A surface of helices rich in alanine and other nonpolar residues offers few charges to pair with, so a binder has to recognize it largely by shape. That was the problem at this site on a DUF3572 family protein from Lichenihabitans, where a few polar side chains lay among the hydrophobic ones. The binder was a 112-residue nanobody. All structures and binding effects described here were predicted by computation, and none was measured at the bench.

Target, possibly a single domain of the protein: MTKRPDMRPFATRSTAGPAALRLDAEALAATILTFLAADPDRLGDFLATSGITVDSIRDAAGQPGFATGILTFLASRDDLILELAAQERWRPEDLGTALVRLEGDRGWDGA

Starting nanobody: EVQLVESGGGLVQAGGSLRLSCVASGITISDDLLAWYRQPPGNERDWVATIYFEYINYADSVKGRFTVSRDNAKNTLYLQMNSLEPEDTATYYCWDLWYNIWGQGTLVTVSS

Co-folded model of the target and the binder:
Amino acid sequence: MTKRPDMRPFATRSTAGPAALRLDAEALAATILTFLAADPDRLGDFLATSGITVDSIRDAAGQPGFATGILTFLASRDDLILELAAQERWRPEDLGTALVRLEGDRGWDGA
Amino acid sequence: EVQLVESGGGLVQAGGSLRLSCVASGITISDDLLAWYRQPPGNERDWVATIYFEYINYADSVKGRFTVSRDNAKNTLYLQMNSLEPEDTATYYCWDLWYNIWGQGTLVTVSS
């Protein structure tokens, strides 16, 4: 009840909205990266798909677009979306919605 | 030269607490993805916790009992371990993803 959160006009911003829907792109990407790093197979898949090696990840992390690359990777992996949502106790649909929204907002390739 | 050095391990009774430190030298770790791993005797290395800026993730087996933190001024990663169980007996390693380096480990033995 309280933090009512509950009853505040926050409703339009966070009604049933779980934490995934409130995160900006950098925050969600960081959450995803800690999830990937917990499992060598997950991390390896990200690196391989992104063309990043363990020797190059530090340089990649300093480049614009690193957060977006993480979001794009997760958006392509329904299996990992389900696992991360379960870990964070988010609804998978909300995570998927957040990924689509934040990929669309981030860089505007002239879309 | 880049190094990570763990310390703080030792023998402790079940229910006890220990605080592990991982001191980095040759790099500044404030922006790095850092993790704690542990290797129980005769077993593979298992993930314990990851920290990246303020984002922290824990293995289910330690959630609520272990707390990771980082002191950027001391260039040190910590693992506070409370309510220790014999199953927590392992060599604990810190890892920095950005440099793909591991410390040499510090042994924690939890006796019943």

Residues are numbered sequentially along each chain, without an antibody numbering scheme. In the starting model, the nanobody's CDR1, CDR2 and neighbouring framework lay against the target's A27 to A38 stretch, while CDR3 reached the target's L43 and V54 to A61. Each mutant carried one substitution and was compared with the running best, initially the starting nanobody.

## Y52L in CDR2

When Y52L was introduced, the predicted complex was weaker, and the starting design remained the running best. The tyrosine had packed against the target's A30 and L33, whereas leucine reached only A30. The pose shifted, and the binder's N57 gained a hydrogen bond to the target's T34. That bond apparently did not make up for losing the broad aromatic ring.

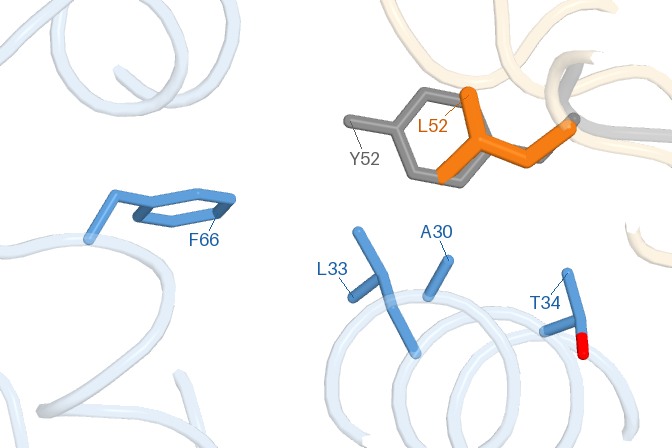
Y52L near the target's A30, L33, T34 and F66, with the old side chain gray, the new one orange and target residues blue. Dashes in these pictures mark polar contacts in a single prediction; only those that persist from model to model count as bonds in the text.

## L33I in CDR1

L33I was predicted to come out far behind the running best. The binder's leucine had touched both L33 and A37 of the target, but isoleucine kept only the first contact. The binder also moved, and its Y52 lost the target's L33. Isoleucine is as hydrophobic as leucine but branches nearer the backbone, which suggested a position sensitive to shape.

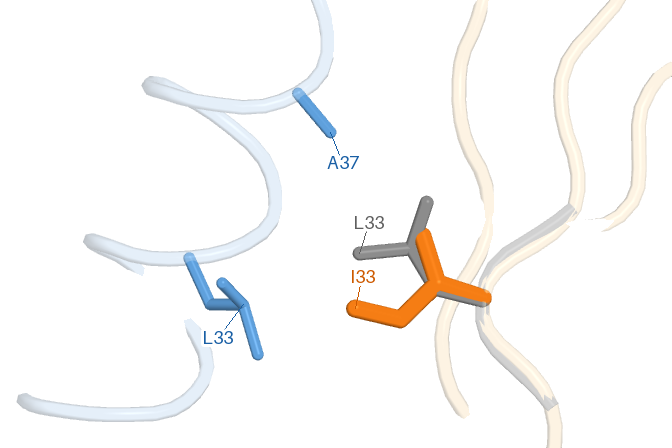
L33I beside the target's L33 and A37, with the old binder laid onto the new pose.

## L33Y in CDR1

The modelled grip of the L33Y mutant loosened sharply. Where the binder's leucine had fitted against the target's L33 and A37, tyrosine gave no reliable binding arrangement, so its contacts could not be read. A large, rigid ring may have been too much to fit so close to the helix.

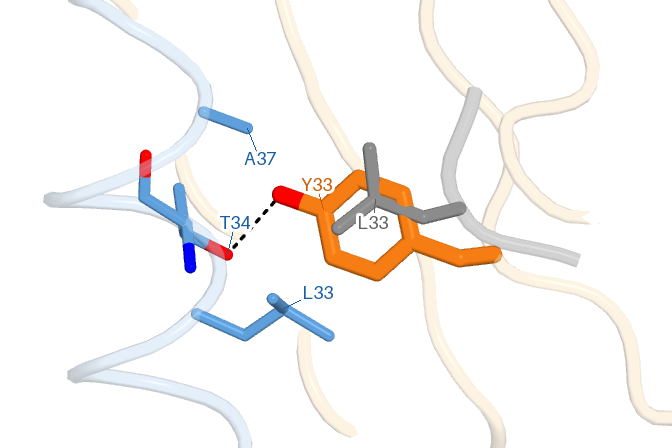
L33Y with the target's L33, T34 and A37.

## L33M in CDR1

With L33M, the computed complex was much weaker. Methionine kept the contact with the target's L33 but touched T34 in place of A37, and the binder's Y52 again lost the target's L33. A flexible, unbranched chain seemed unable to reproduce leucine's fit, so leucine stayed.

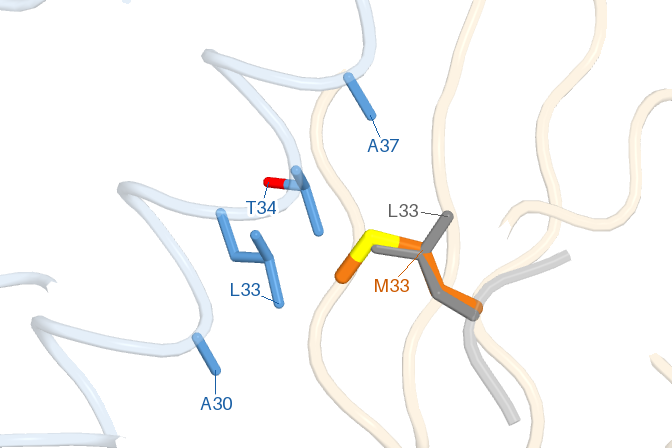
L33M among the target's A30, L33, T34 and A37.

## N100D in CDR3

N100D came out ahead in the prediction and became the running best. Asparagine and aspartate both rested against the target's V54. The substitution added a negative charge with little change in shape, but no salt bridge appeared, and the contacts did not explain the gain.

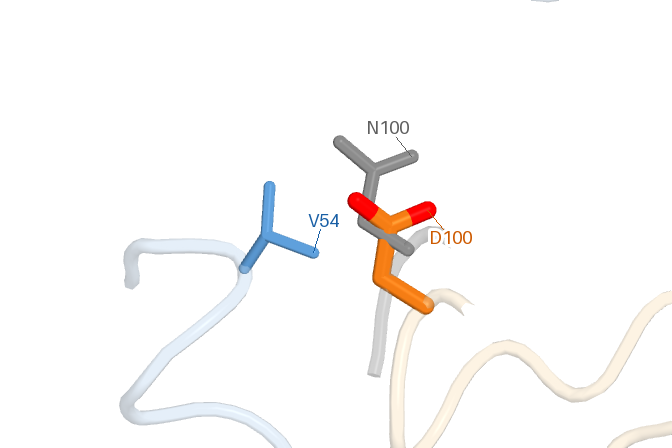
N100D next to the target's V54.

## W98F in CDR3

The predicted hold of the W98F mutant was far looser than that of the running best. Phenylalanine touched the same target residues as tryptophan, I57, R58 and A61, and its backbone formed a hydrogen bond to R58. The loss therefore did not come from a missing partner. Tryptophan's larger ring system may have covered this patch more completely, and it was retained.

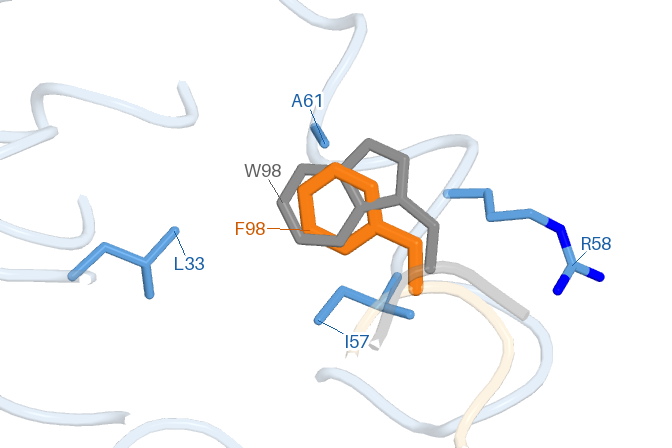
W98F with the target's L33, I57, R58 and A61.

## T50I in CDR2

When T50I was introduced, the modelled complex was tighter, and the mutant became the running best, carrying D100 with it. Threonine had reached only the target's T34, while isoleucine also packed against A37 and A38. Alanines leave room along a helix surface, and a larger, wholly nonpolar side chain probably filled that room better.

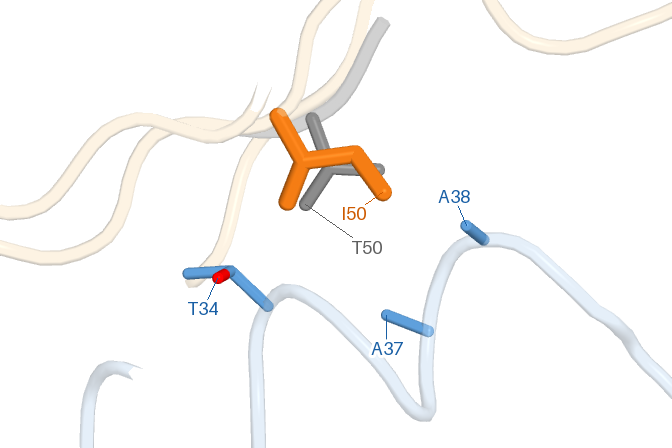
T50I against the target's T34, A37 and A38.

## Y99R in CDR3

Y99R was computed to be about level with the running best and was not kept. Like tyrosine, arginine lay against the target's R58, though it brought two positive charges close together. The binder's W98 gained a contact with the target's F66, while its L97 lost the target's L43 and I57. These gains and losses may have roughly cancelled.

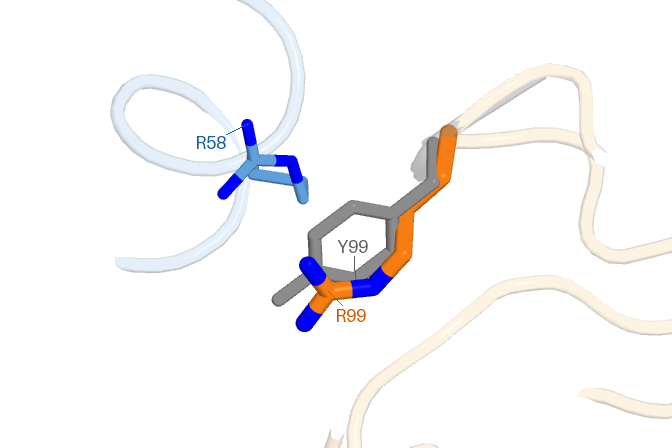
Y99R alongside the target's R58.

## N57Y in CDR2

The grip of the N57Y mutant was predicted to loosen greatly. Asparagine in the running best packed on the target's T34 and formed hydrogen bonds to both the T34 backbone and Q87. Tyrosine gave up those bonds, instead touching the target's T34, F35 and E88 and hydrogen bonding to E88. Although it reached more residues, the short amide's two bonds were apparently worth more.

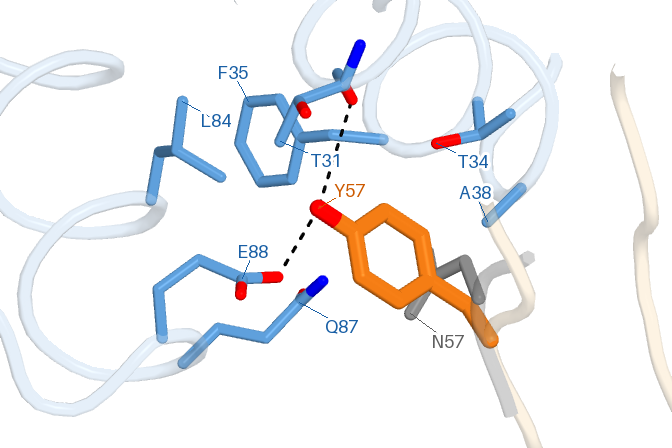
N57Y surrounded by the target's T31, T34, F35, A38, L84, Q87 and E88.

## L97M in CDR3

With L97M in place, the predicted complex was essentially no different, and leucine stayed. Both side chains packed against the target's L43 and I57. This hydrophobic patch seemed to accept either nonpolar shape, in contrast to the binder's position 33, where the same exchange had been costly.

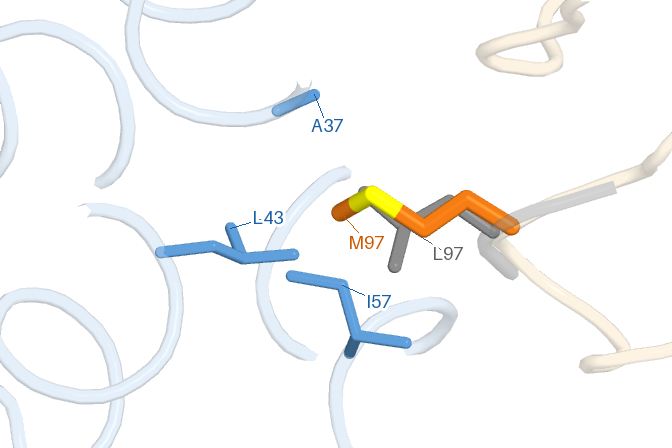
L97M near the target's A37, L43 and I57.

## D100G in CDR3

D100G came out roughly even with the running best in the prediction, so aspartate was carried forward. Glycine made no persistent contact with the target, whereas aspartate had touched its V54. Neither that contact nor the negative charge appeared essential. The earlier gain from N100D thus could not simply be credited to the charge.

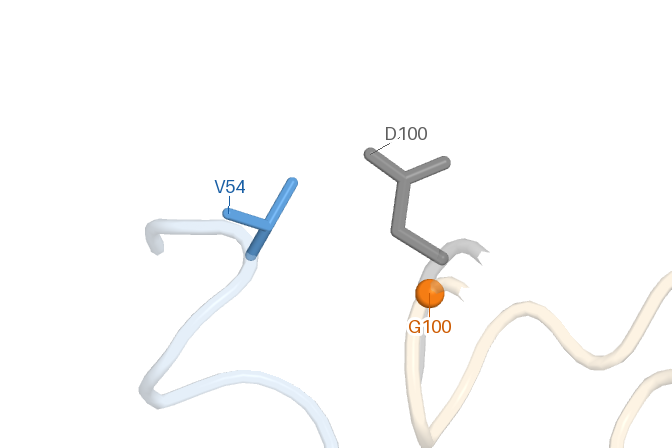
D100G beside the target's V54.

## Y99V in CDR3

The computed grip of the Y99V mutant neither tightened nor loosened appreciably, and tyrosine stayed. Valine still touched the target's R58, which gained a salt bridge with the binder's D32 and a hydrogen bond with the backbone of the binder's T28. As with Y99R, the binder's W98 picked up the target's F66 and its L97 lost the target's L43 and I57. The new interactions may only have repaid the lost packing.

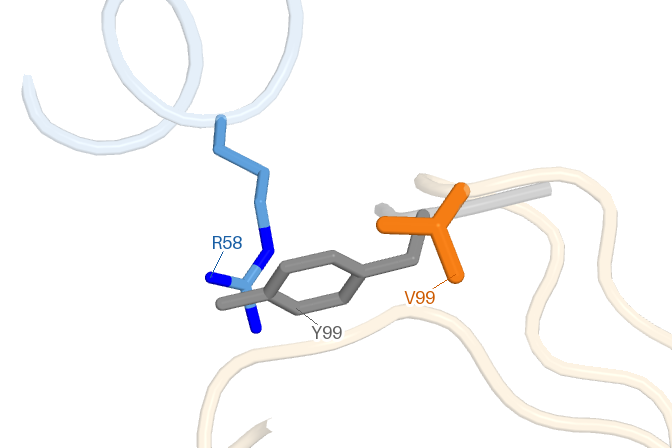
Y99V next to the target's R58.

## L97R in CDR3

When L97R was introduced, predicted binding was far weaker. Leucine had sat against the target's L43 and I57, but the arginine mutant could not be placed on the target with confidence. A long, charged side chain is expensive to bury among hydrocarbons, which would explain why this position tolerated methionine but not arginine.

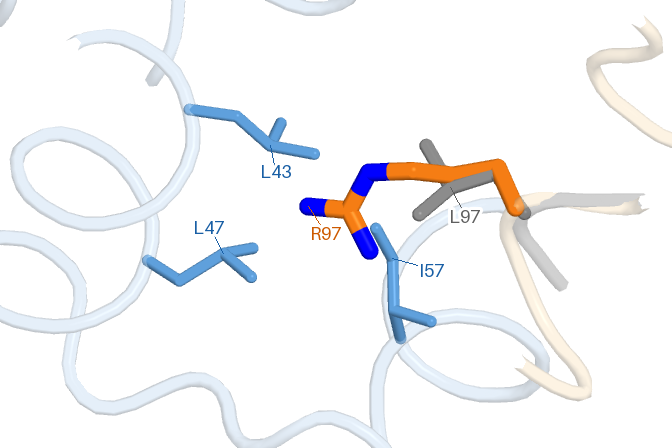
L97R near the target's L43, L47 and I57, with the mutant laid onto the earlier design's pose.

## Y52F in CDR2

Y52F was predicted to be on a par with the running best and did not replace it. Phenylalanine preserved both of tyrosine's contacts, with the target's A30 and L33. Taken with the weaker prediction for leucine, this suggested that the aromatic ring did the work and the hydroxyl added little.

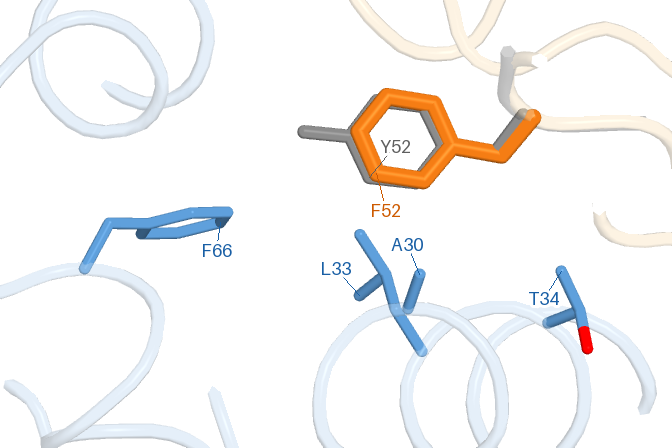
Y52F with the target's A30, L33, T34 and F66.

## L33Y alongside I50 and D100

The modelled grip again loosened sharply when L33Y was made, this time in the design carrying I50 and D100. Leucine's packing against the target's L33 and A37 once more gave way to a complex with no dependable pose. The substitutions elsewhere had evidently not made this position any more welcoming to tyrosine.

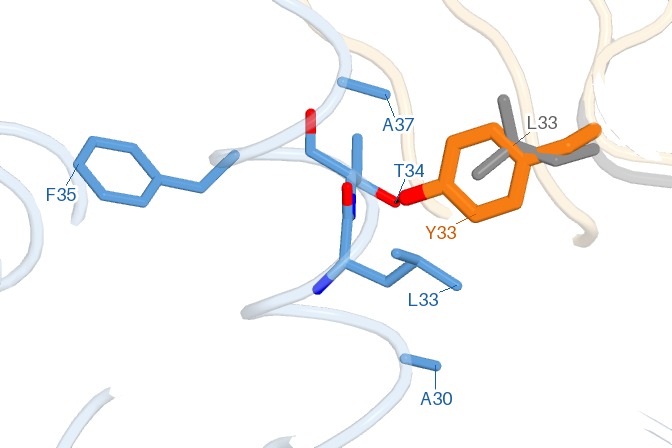
L33Y among the target's A30, L33, T34, F35 and A37.

## W98D in CDR3

With W98D, the complex was predicted to be much weaker. Tryptophan had spanned the target's I57, R58 and A61, and the aspartate mutant yielded no trustworthy arrangement. A carboxylate might in principle pair with R58, but it offers almost no nonpolar surface. Together with W98F, this pointed to a need for tryptophan's broad face.

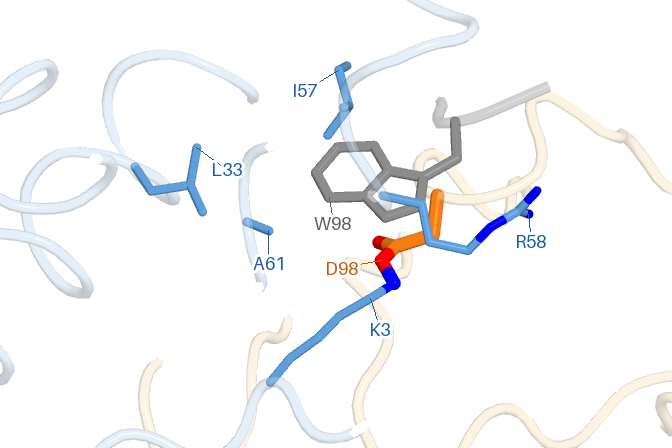
W98D with the target's K3, L33, I57, R58 and A61.

## Y55K in CDR2

Y55K came out ahead in the computed comparison and became the running best, keeping I50 and D100. Tyrosine had rested on the target's A27 and A30. Lysine lay along the target's A30, T31 and T34 and formed a salt bridge with E88. It probably suited the spot because its hydrocarbon stem could pack on the helix while its charged tip reached an acidic partner.

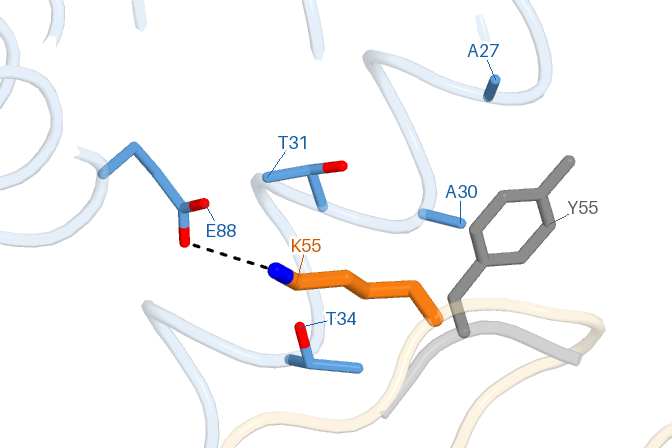
Y55K near the target's A27, A30, T31, T34 and E88.

## Y99L in CDR3

The predicted grip of the Y99L mutant loosened a great deal. Leucine touched the target's R58 as tyrosine had, but the pose shifted and the binder's L97 lost the target's L43 and I57. Arginine and valine at position 99 had shed the same packing while gaining contacts elsewhere. Leucine brought no such compensation, which may explain the difference, although it was also tested in a background containing K55.

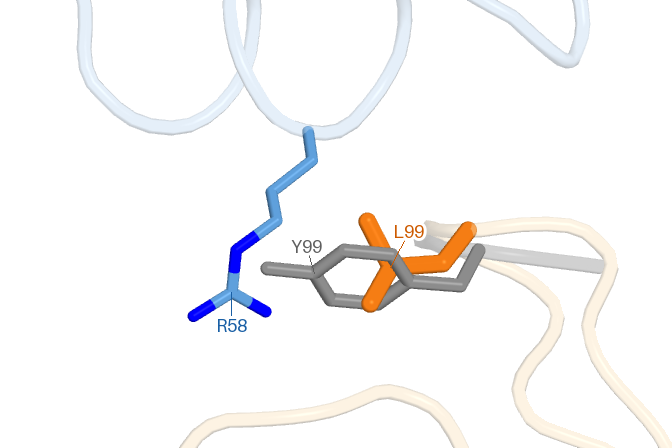
Y99L against the target's R58.

## I51N in CDR2

When I51N was introduced, the modelled complex was about as tight as before, and isoleucine stayed. Both residues only grazed the target's T34. Exchanging a nonpolar side chain for a polar one probably mattered little because this position contributed so little to the interface.

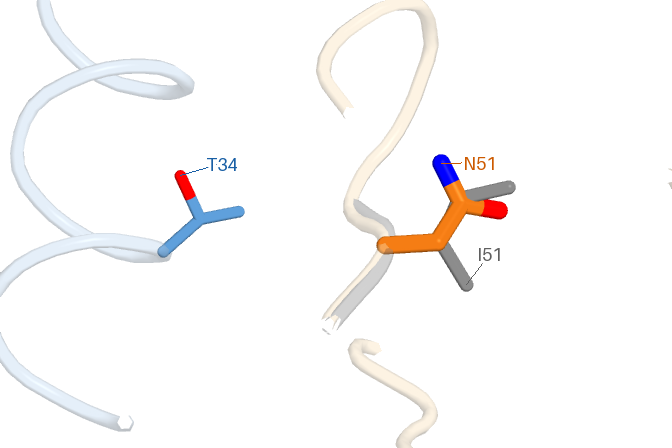
I51N near the target's T34.

## The resulting design

The best design overall combined T50I, Y55K and N100D. It was predicted to bind far better than the starting nanobody, and its interface was modelled with confidence.

Its sequence: EVQLVESGGGLVQAGGSLRLSCVASGITISDDLLAWYRQPPGNERDWVAIIYFEKINYADSVKGRFTVSRDNAKNTLYLQMNSLEPEDTATYYCWDLWYDIWGQGTLVTVSS

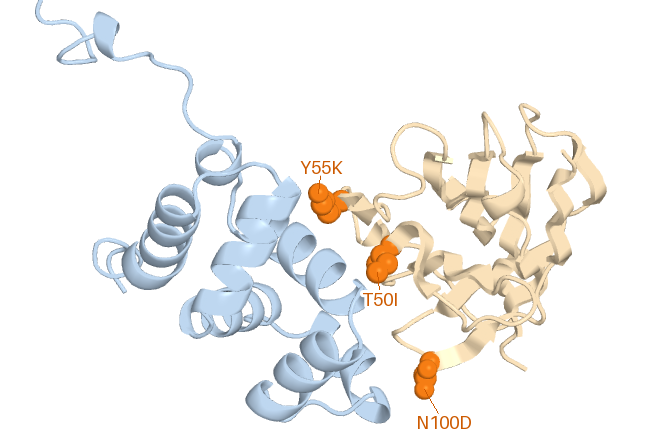
The whole complex, with the target pale blue, the binder pale orange and the side chains that differ from the start as orange spheres.

## What the target wanted

The predictions favored close nonpolar packing along the target's A30 to A38 helix. That meant leucine at binder position 33, an aromatic ring at 52 and isoleucine at 50, with framework W47 resting on the target's A38. On the neighbouring patch, they favored tryptophan at binder position 98 across the target's I57, R58 and A61, and leucine or methionine at 97 against its L43 and I57.

The preferred polar residues had specific partners: the binder's N57 bonded to the target's T34 backbone and Q87, and its K55 paired with the target's E88. Binder position 51 tolerated a polar residue, and aspartate or glycine served at 100. Position 99 was less easy to read, since every replacement for tyrosine disturbed the packing of the binder's L97 and none improved predicted binding.

The predictions argued against isoleucine, methionine or tyrosine at binder position 33, leucine at 52 or 99, tyrosine at 57, a positive charge at 97 and a smaller side chain at 98. Matching hydrophobicity was not enough where the modelled fit appeared to depend on shape.